How does a small protein grip a helical surface where greasy leucine, isoleucine and methionine side chains lie among charged and polar ones? It has to cover the nonpolar patches closely while giving any buried polar group a partner. The target here is a site-specific integrase from Pseudomonadota, possibly a single domain of it, and the binder is a 63-residue minibinder with two helices. All structures and outcomes below are model predictions, and none has been checked by experiment.

Target sequence: MWSTRETAFNRETLASIDLIIFLMLTGARLGEARSLTWDRVNLEEAWWHIPDPKNHNPVYLPLSIQAIDLLKARPRTDDSPFVFASWSKSGHIIDPRDSLKRMSEVAGTPITAHDLRRTFTTIGVAHCGIDLNKVELLTNHVPKGVTAIHYLETTHLQYLRPEVQQVADWINKSKS

Starting binder: MRSRDVELTRADVEEVFARLAERGRRRPEWRSGRAKSLARLASEVLDLSDALDAVVERARRRR

Folding the sequences together gives this model.
């Protein structure tokens, strides 16, 4: 699959586009999503796992139908464990900078990966009516002072799948 | 959903962004101020996804 520089470049561009879509659908931080491996995804049960986020607890996050379809469509590279595999030294997309630049030119304004995450939050709260606390959990903002009883409710977020699905459905509907 | 396990050429990649630009020109309601930028961003991400799917399907038919 990585037999030529041109082939690697085209696959890297494809992966960066898919990463951008994934960030919008999930509200994830770039640094958390870019290194996702297939062993941390469960497509049947509709979740993904961030095992060691830098300032946050490990967390299981729900996947919308649209996010599942995106992940199912990802090309599988035989020798790579990464969902967003690339030619880079790390083996995964580092920064979808070139694709974001192309999108920014079309939009007429700079677009960053953080803008995708902020848009997820705004859609959830302002357009879907989702409780801000739930959106903050989905975007990996863990409340301080969590007790052992509340740990599962703040780290195992599969029960918030309806909320992630509302956001994905709203995004799909905004096209019409 | 169709598998994206297909080899794309550089021309295919450029066609994705050409399709995105064309669809952006067809959304005049998104040209006004910063207050509409988030809904525009959501629409642009979907346009990108649609453009990619169309290009992948065309490339798949070439095989």
């Amino acid at each position: 699959m990585w037999s030529t520089r041109e082939t690697a470049f085209n696959r890297e561009t494809l992966a960066s586009i898919d990463l951008i879509i994934f960030l919008m659908l999930t509200g994830a931080r770039l640094g958390e999503a870019r290194s996702l491996t297939w062993d941390r995804v469960n497509l049947e049960e509709a979740w993904w796992h961030i095992p060691d986020p830098k300032n946050h607890n490990p967390v299981y996050l729900p996947l919308s139908i649209q996010a599942i379809d995106l992940l199912k469509a990802r090309p599988r590279t035989d020798d790579s464990p990464f969902v967003f595999a690339s030619w880079s030294k790390s083996g995964h997309i580092i920064d979808p900078r070139d694709s974001l630049k192309r999108m920014s030119e079309v939009a007429g304004t700079p677009i960053t990966a953080h803008d995708l995450r902020r848009t997820f939050t705004t859609i959830g709260v302002a357009h879907c009516g989702i409780d801000l606390n739930k959106v903050e959990l989905l975007t990996n903002h863990v409340p301080k002072g969590v007790t052992a009883i509340h740990y599962l409710e703040t780290t195992h977020l599969q029960y918030l799948r309806p909320e992630v699905q509302q956001v994905a459905d709203w995004i799909n509907k905004s096209k019409s | 959903m169709r598998s994206r396990d297909v080899e794309l050429t550089r021309a295919d990649v450029e066609e994705v962004f050409a399709r995105l630009a064309e669809r952006g020109r067809r959304r005049p309601e998104w040209r006004s101020g910063r207050a509409k930028s988030l809904a525009r961003l959501a629409s642009e991400v979907l346009d990108l996804s649609d453009a990619l799917d169309a290009v992948v399907e065309r490339a798949r038919r070439r095989r």

Every edit is made in the binder. Each design is built from and compared with the parent sequence, meaning the best one so far.

## Design 1

Q: What is the predicted effect of R10->K/L48->M on binding?

A: Neutral. In the first helix, R10 rests on target F9, whereas lysine only grazes target E6 and N10. In the second, M48 keeps leucine's contacts with target I17 and M103 and adds I20. Both edits conserve side-chain character, which may explain the tolerance. Neither is kept.

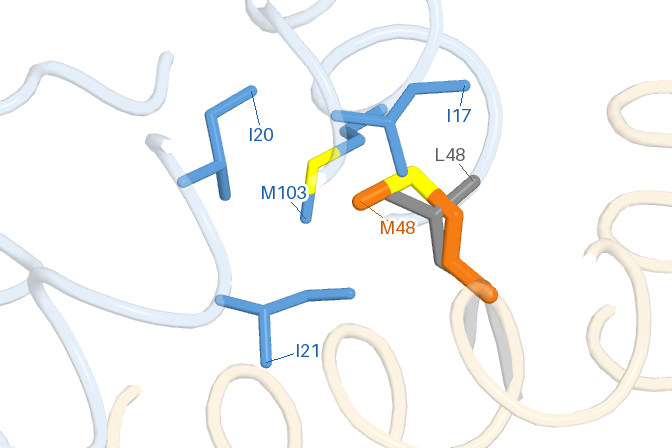
L48->M beside target I17, I20, I21 and M103, with the old side chain gray, the new one orange and target residues blue. In every panel, a dashed line is a polar contact in that particular model; the text follows the consensus of the predictions, so the two can differ.

## Design 2

Q: Does F17->M reduce predicted binding?

A: Yes, sharply. F17, in the first helix, lies against target I17, S99 and R102, and with methionine no reliable complex emerges. A flexible chain probably cannot replace the broad, flat face of a ring.

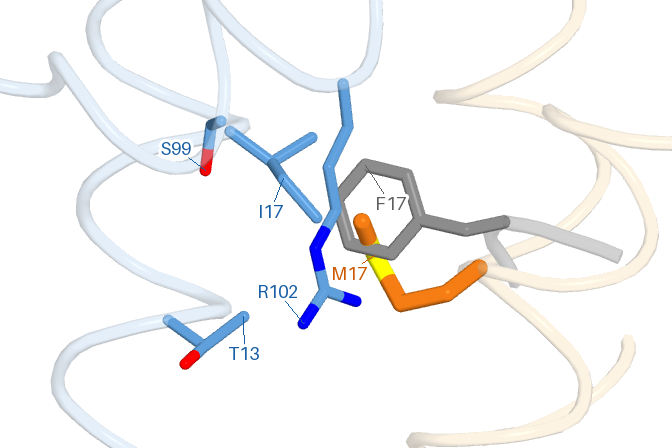
F17->M near target T13, I17, S99 and R102.

## Design 3

Q: Good or bad for modelled binding: F17->L/E44->L?

A: Very bad. The ring at 17 goes, along with the second-helix glutamate that leans on target M103 and V106. The model cannot place this binder with confidence, and the pair alone cannot show which edit is responsible.

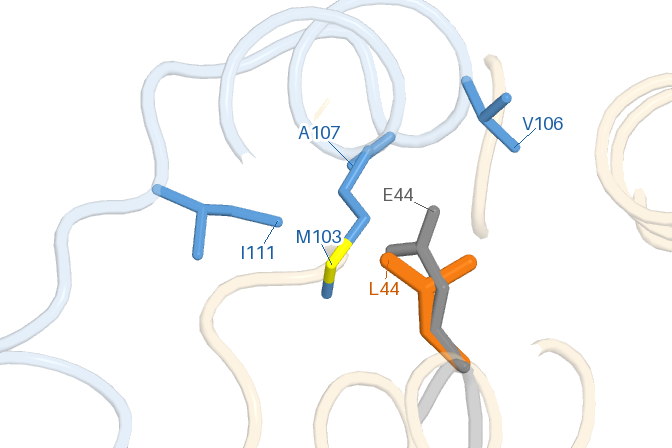
E44->L near target M103, V106, A107 and I111.

## Design 4

Q: What does R58->E do to predicted binding?

A: Its effect is strongly negative, leaving no dependable pose. R58, late in the second helix, has no steady contact with the target, so contacts do not explain this. Reversing the charge might disturb the binder's own helix or its overall electrostatics.

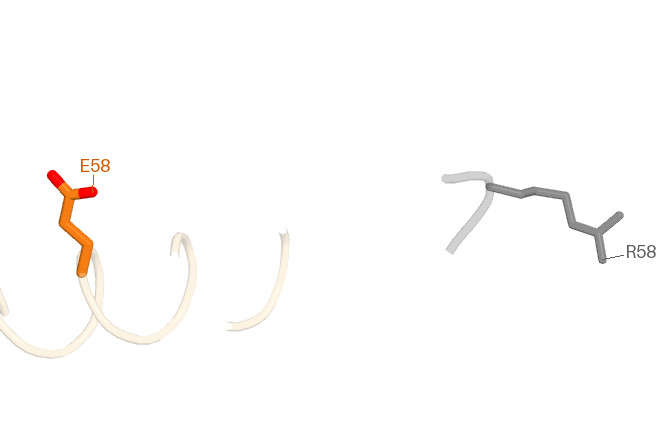
R58->E overlaid on the parent pose, with no target residue close enough to draw.

## Design 5

Q: Is D5->N/L8->T expected to reduce binding?

A: Yes, severely. Both positions lie in the binder's opening loop, where D5 touches target P75 and the L8 backbone hydrogen-bonds to target N10. No convincing pose remains. The loop's shape may be upset, though the edits cannot be separated here.

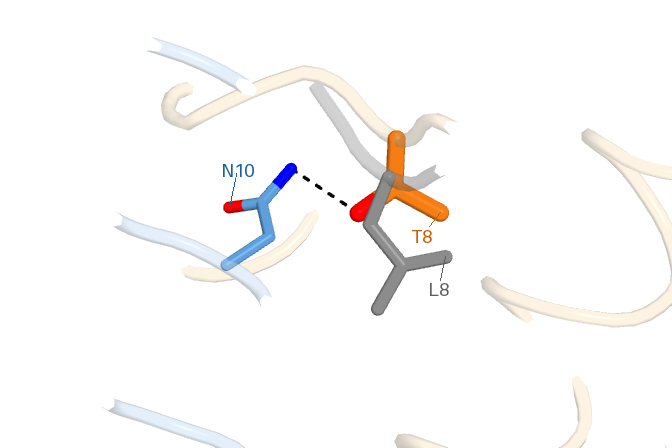
L8->T beside target N10.

## Design 6

Q: Good or bad for predicted binding: E44->W?

A: Bad. Tryptophan keeps glutamate's contacts with target M103 and V106 and extends to A107 and I111. The contacts do not account for the decline, but they show that touching more of the target need not help. E44 stays.

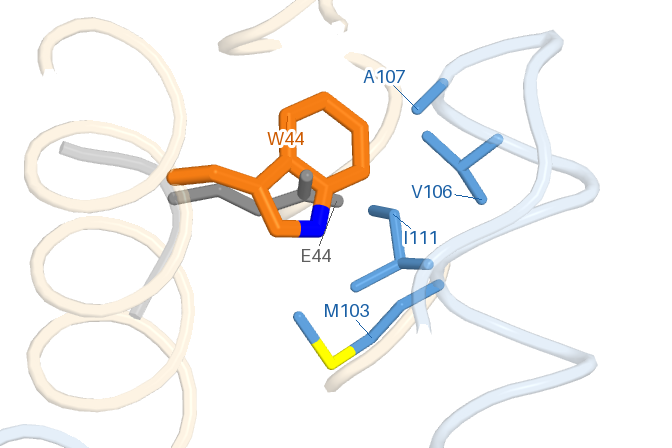
E44->W among target M103, V106, A107 and I111.

## Design 7

Q: What is the computed effect of F17->L on binding?

A: Strongly negative. Losing the ring that meets target I17, S99 and R102 again leaves no reliable complex, so this edit would suffice to explain design 3. Leucine and methionine are both nonpolar, suggesting that this site also needs aromatic size or shape.

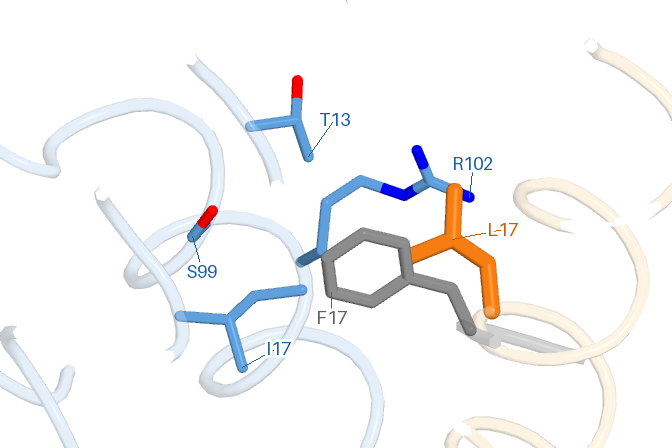
F17->L overlaid on the parent pose, near target T13, I17, S99 and R102.

## Design 8

Q: Does L46->M reduce modelled binding?

A: No, it increases it greatly. In the second helix, L46 meets I171, N172 and K175 near the target's C-terminus. M46 retains I171 and K175, while binder R10 gains a backbone hydrogen bond with target E6. These small shifts hardly explain so large a gain, though an unbranched, flexible chain may fit more comfortably. This becomes the parent sequence.

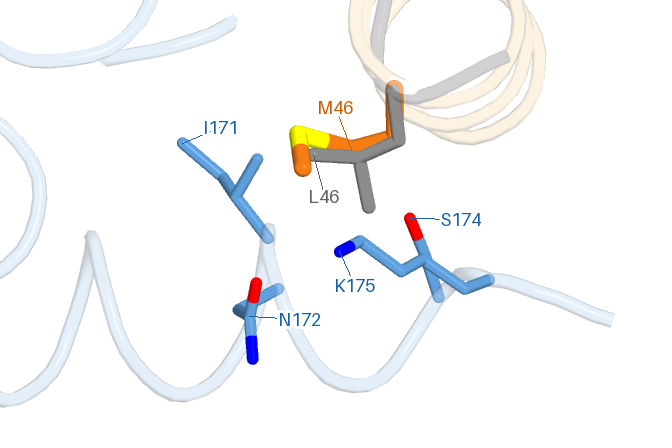
L46->M beside target I171, N172, S174 and K175.

## Design 9

Q: Good or bad for expected binding: L8->Q?

A: Very bad, with no trustworthy pose. L8 bonds to target N10 through its backbone, which glutamine could also do. Since both polar replacements tried here accompany a steep decline, leucine may help hold the binder's loop in position.

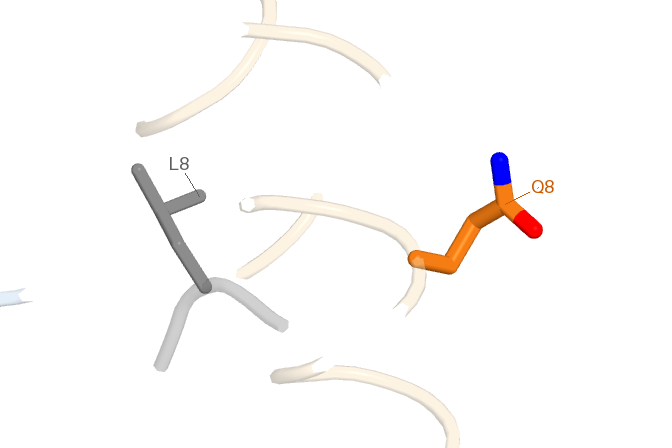
L8->Q overlaid on the parent pose, with no target residue close enough to draw.

## Design 10

Q: How does V13->F affect predicted binding?

A: Positively. V13, in the first helix, touches target N10 and T13. Phenylalanine keeps both and reaches target L14 and I17, plausibly covering nonpolar surface that valine leaves open. The gain comes despite lost hydrogen bonds from binder E7 to target T7 and binder R10 to target E6. F13 joins the parent sequence.

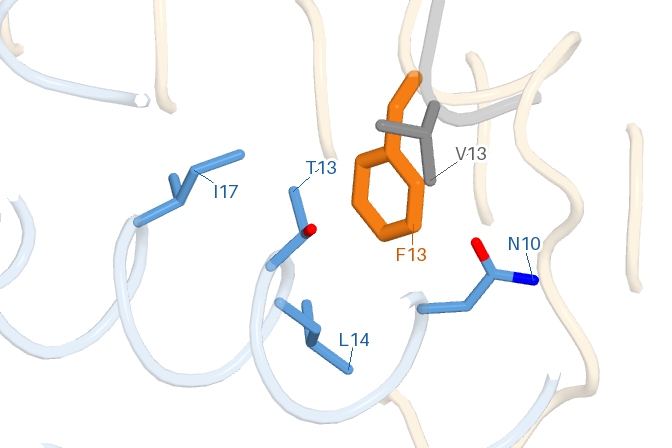
V13->F against target N10, T13, L14 and I17.

## Design 11

Q: Is A21->R predicted to reduce binding?

A: No, binding holds. A21, in the first helix, only brushes target V106. Arginine settles against that valine but brings a positive charge close to target R102, so packing and repulsion may cancel. The edit is not kept.

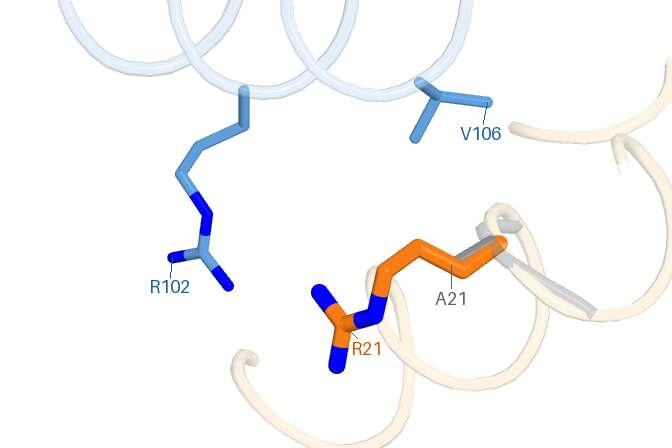
A21->R near target R102 and V106.

## Design 12

Q: Good or bad for computed binding: L20->Q/V45->T?

A: Very bad. L20, in the first helix, covers target M103 and V106, while V45, in the second, covers target I21 and M24. The variant has no dependable pose. Both edits put polar groups against greasy surface, probably at a cost in lost water contacts, but neither is tested alone.

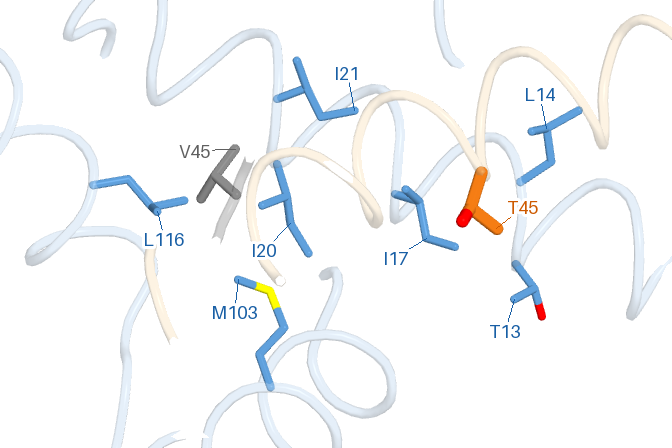
V45->T overlaid on the parent pose, with target residues including I17, I20, I21 and L116.

## Design 13

Q: What effect does L48->K have on modelled binding?

A: A strongly negative one. L48 sits against target I17 and M103, and with lysine the model finds no convincing complex. Methionine was tolerated in design 1, so the likely problem is burying a charge between nonpolar neighbours.

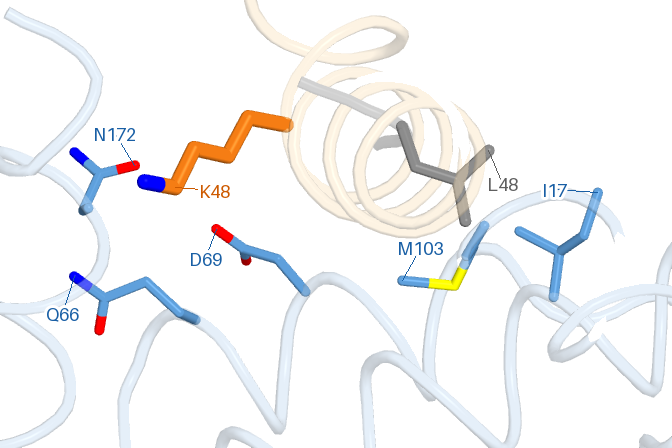
L48->K overlaid on the parent pose, with target residues including I17 and M103.

## Design 14

Q: Does M1->L/L48->I reduce predicted binding?

A: Yes, it does. The binder's first residue moves from target D69 to K72. I48 still meets target I17 and M103, but other contacts slip, including binder E44 on target V106 and binder L38 on target R118. Isoleucine's branch near the backbone may suit this helix less well, although M1->L could equally be responsible.

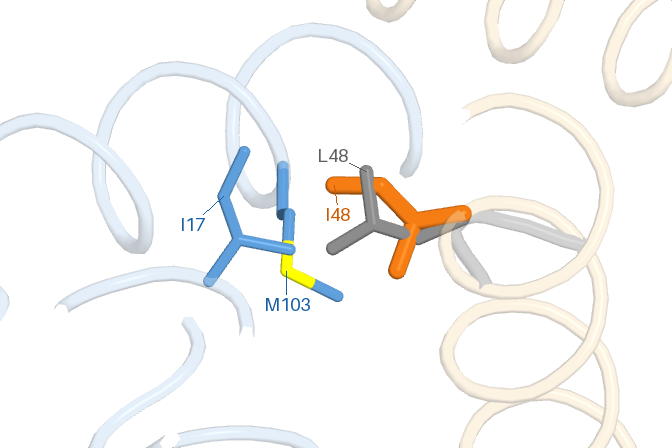
L48->I against target I17 and M103.

## Design 15

Q: Good or bad for predicted binding: R27->K?

A: Neither. In the loop between the binder's helices, R27 skims target K175, and lysine skims target S176 instead. Keeping the charge at such a peripheral position seems to change little. The parent sequence stands.

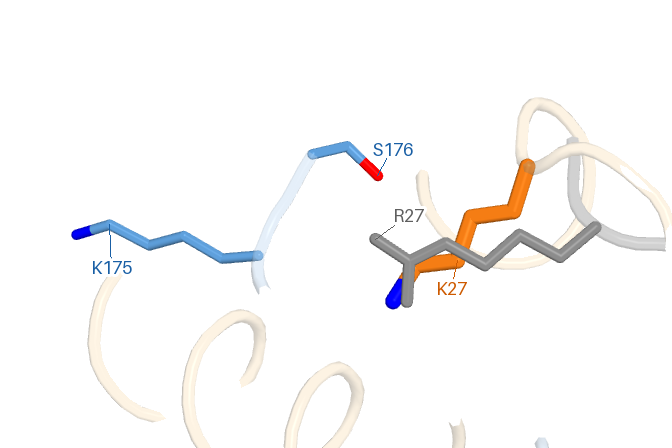
R27->K near target K175 and S176.

## Design 16

Q: What is the expected effect of R2->V/F17->W on binding?

A: Positive. Position 2, in the opening loop, only grazes target A73 before and after. W17 keeps the contacts with target I17, S99 and R102, and its larger ring may cover them better. The loop also gains packing, from binder M1 to target L70 and binder R4 to target D18 and P75. Either edit could drive the gain, and both enter the parent sequence.

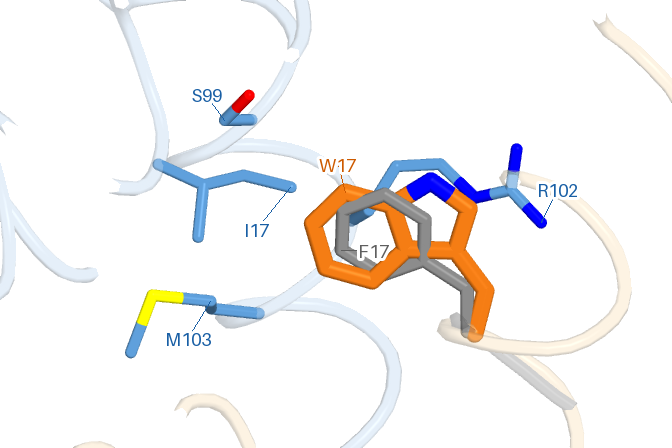
F17->W beside target I17, S99, R102 and M103.

## Design 17

Q: Does M46->L/D47->A reduce computed binding?

A: Yes, it reduces it. M46 now touches target I171, N172 and K175, and leucine trades K175 for L25. Next along the helix, D47 hydrogen-bonds to target S176, including its backbone, whereas alanine cannot and merely brushes target K175. The decline agrees with design 8's preference for methionine, but the lost bonds may contribute too. Neither edit is kept.

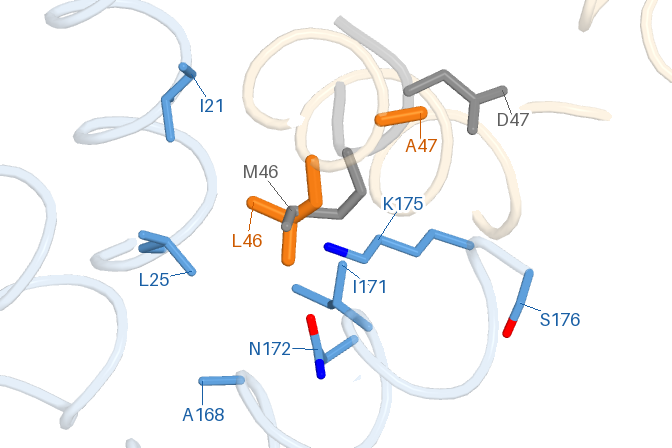
M46->L/D47->A with target residues including L25, I171, N172, K175 and S176.

## What the predictions favor

The best sequence is design 16, carrying R2->V/V13->F/F17->W/L46->M. It is predicted to bind far better than the starting binder, with a confidently modelled interface.

Final binder: MVSRDVELTRADFEEVWARLAERGRRRPEWRSGRAKSLARLASEVMDLSDALDAVVERARRRR

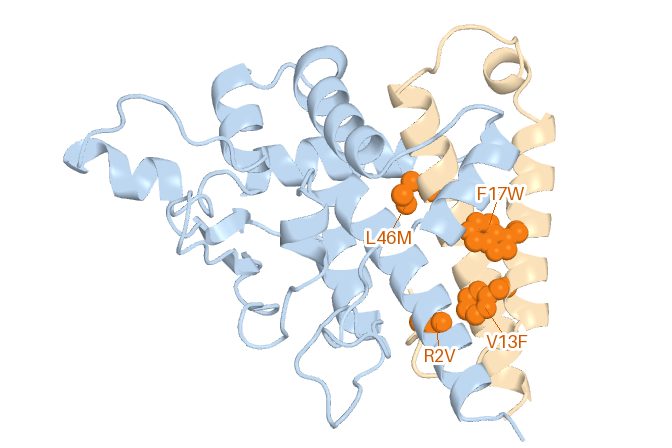
The final complex, with the target pale blue, the binder pale orange and side chains that differ from the start as orange spheres.

On the binder's first helix, the predictions favor aromatic rings: phenylalanine at 13 to reach target L14 and I17, and phenylalanine or tryptophan at 17 against target I17, S99 and R102. Binder L20 adds nonpolar cover on target V106.

On the second helix, they favor a nonpolar face. Binder L41, V45, L48 and L52 cover the stretch formed by target L14, I17, I21, M24, M103, I111 and L116, though L41 and L52 were never varied. Position 48 appears to accept leucine or methionine, while 46 prefers methionine against target I171 and K175.

Around this core, the model places salt bridges from binder R4, R10, E14, K36 and D50 to target D18, E6, R102, D115 and K175 respectively, and hydrogen bonds from binder D47 to target S176. Their individual worth is untested.

The predictions argue against leucine or methionine at binder position 17, charge at 48, polar residues at 20 and 45 together, and tryptophan at 44. They also favor keeping L8 and R58, whose side chains appear to matter even without steady contact with the target.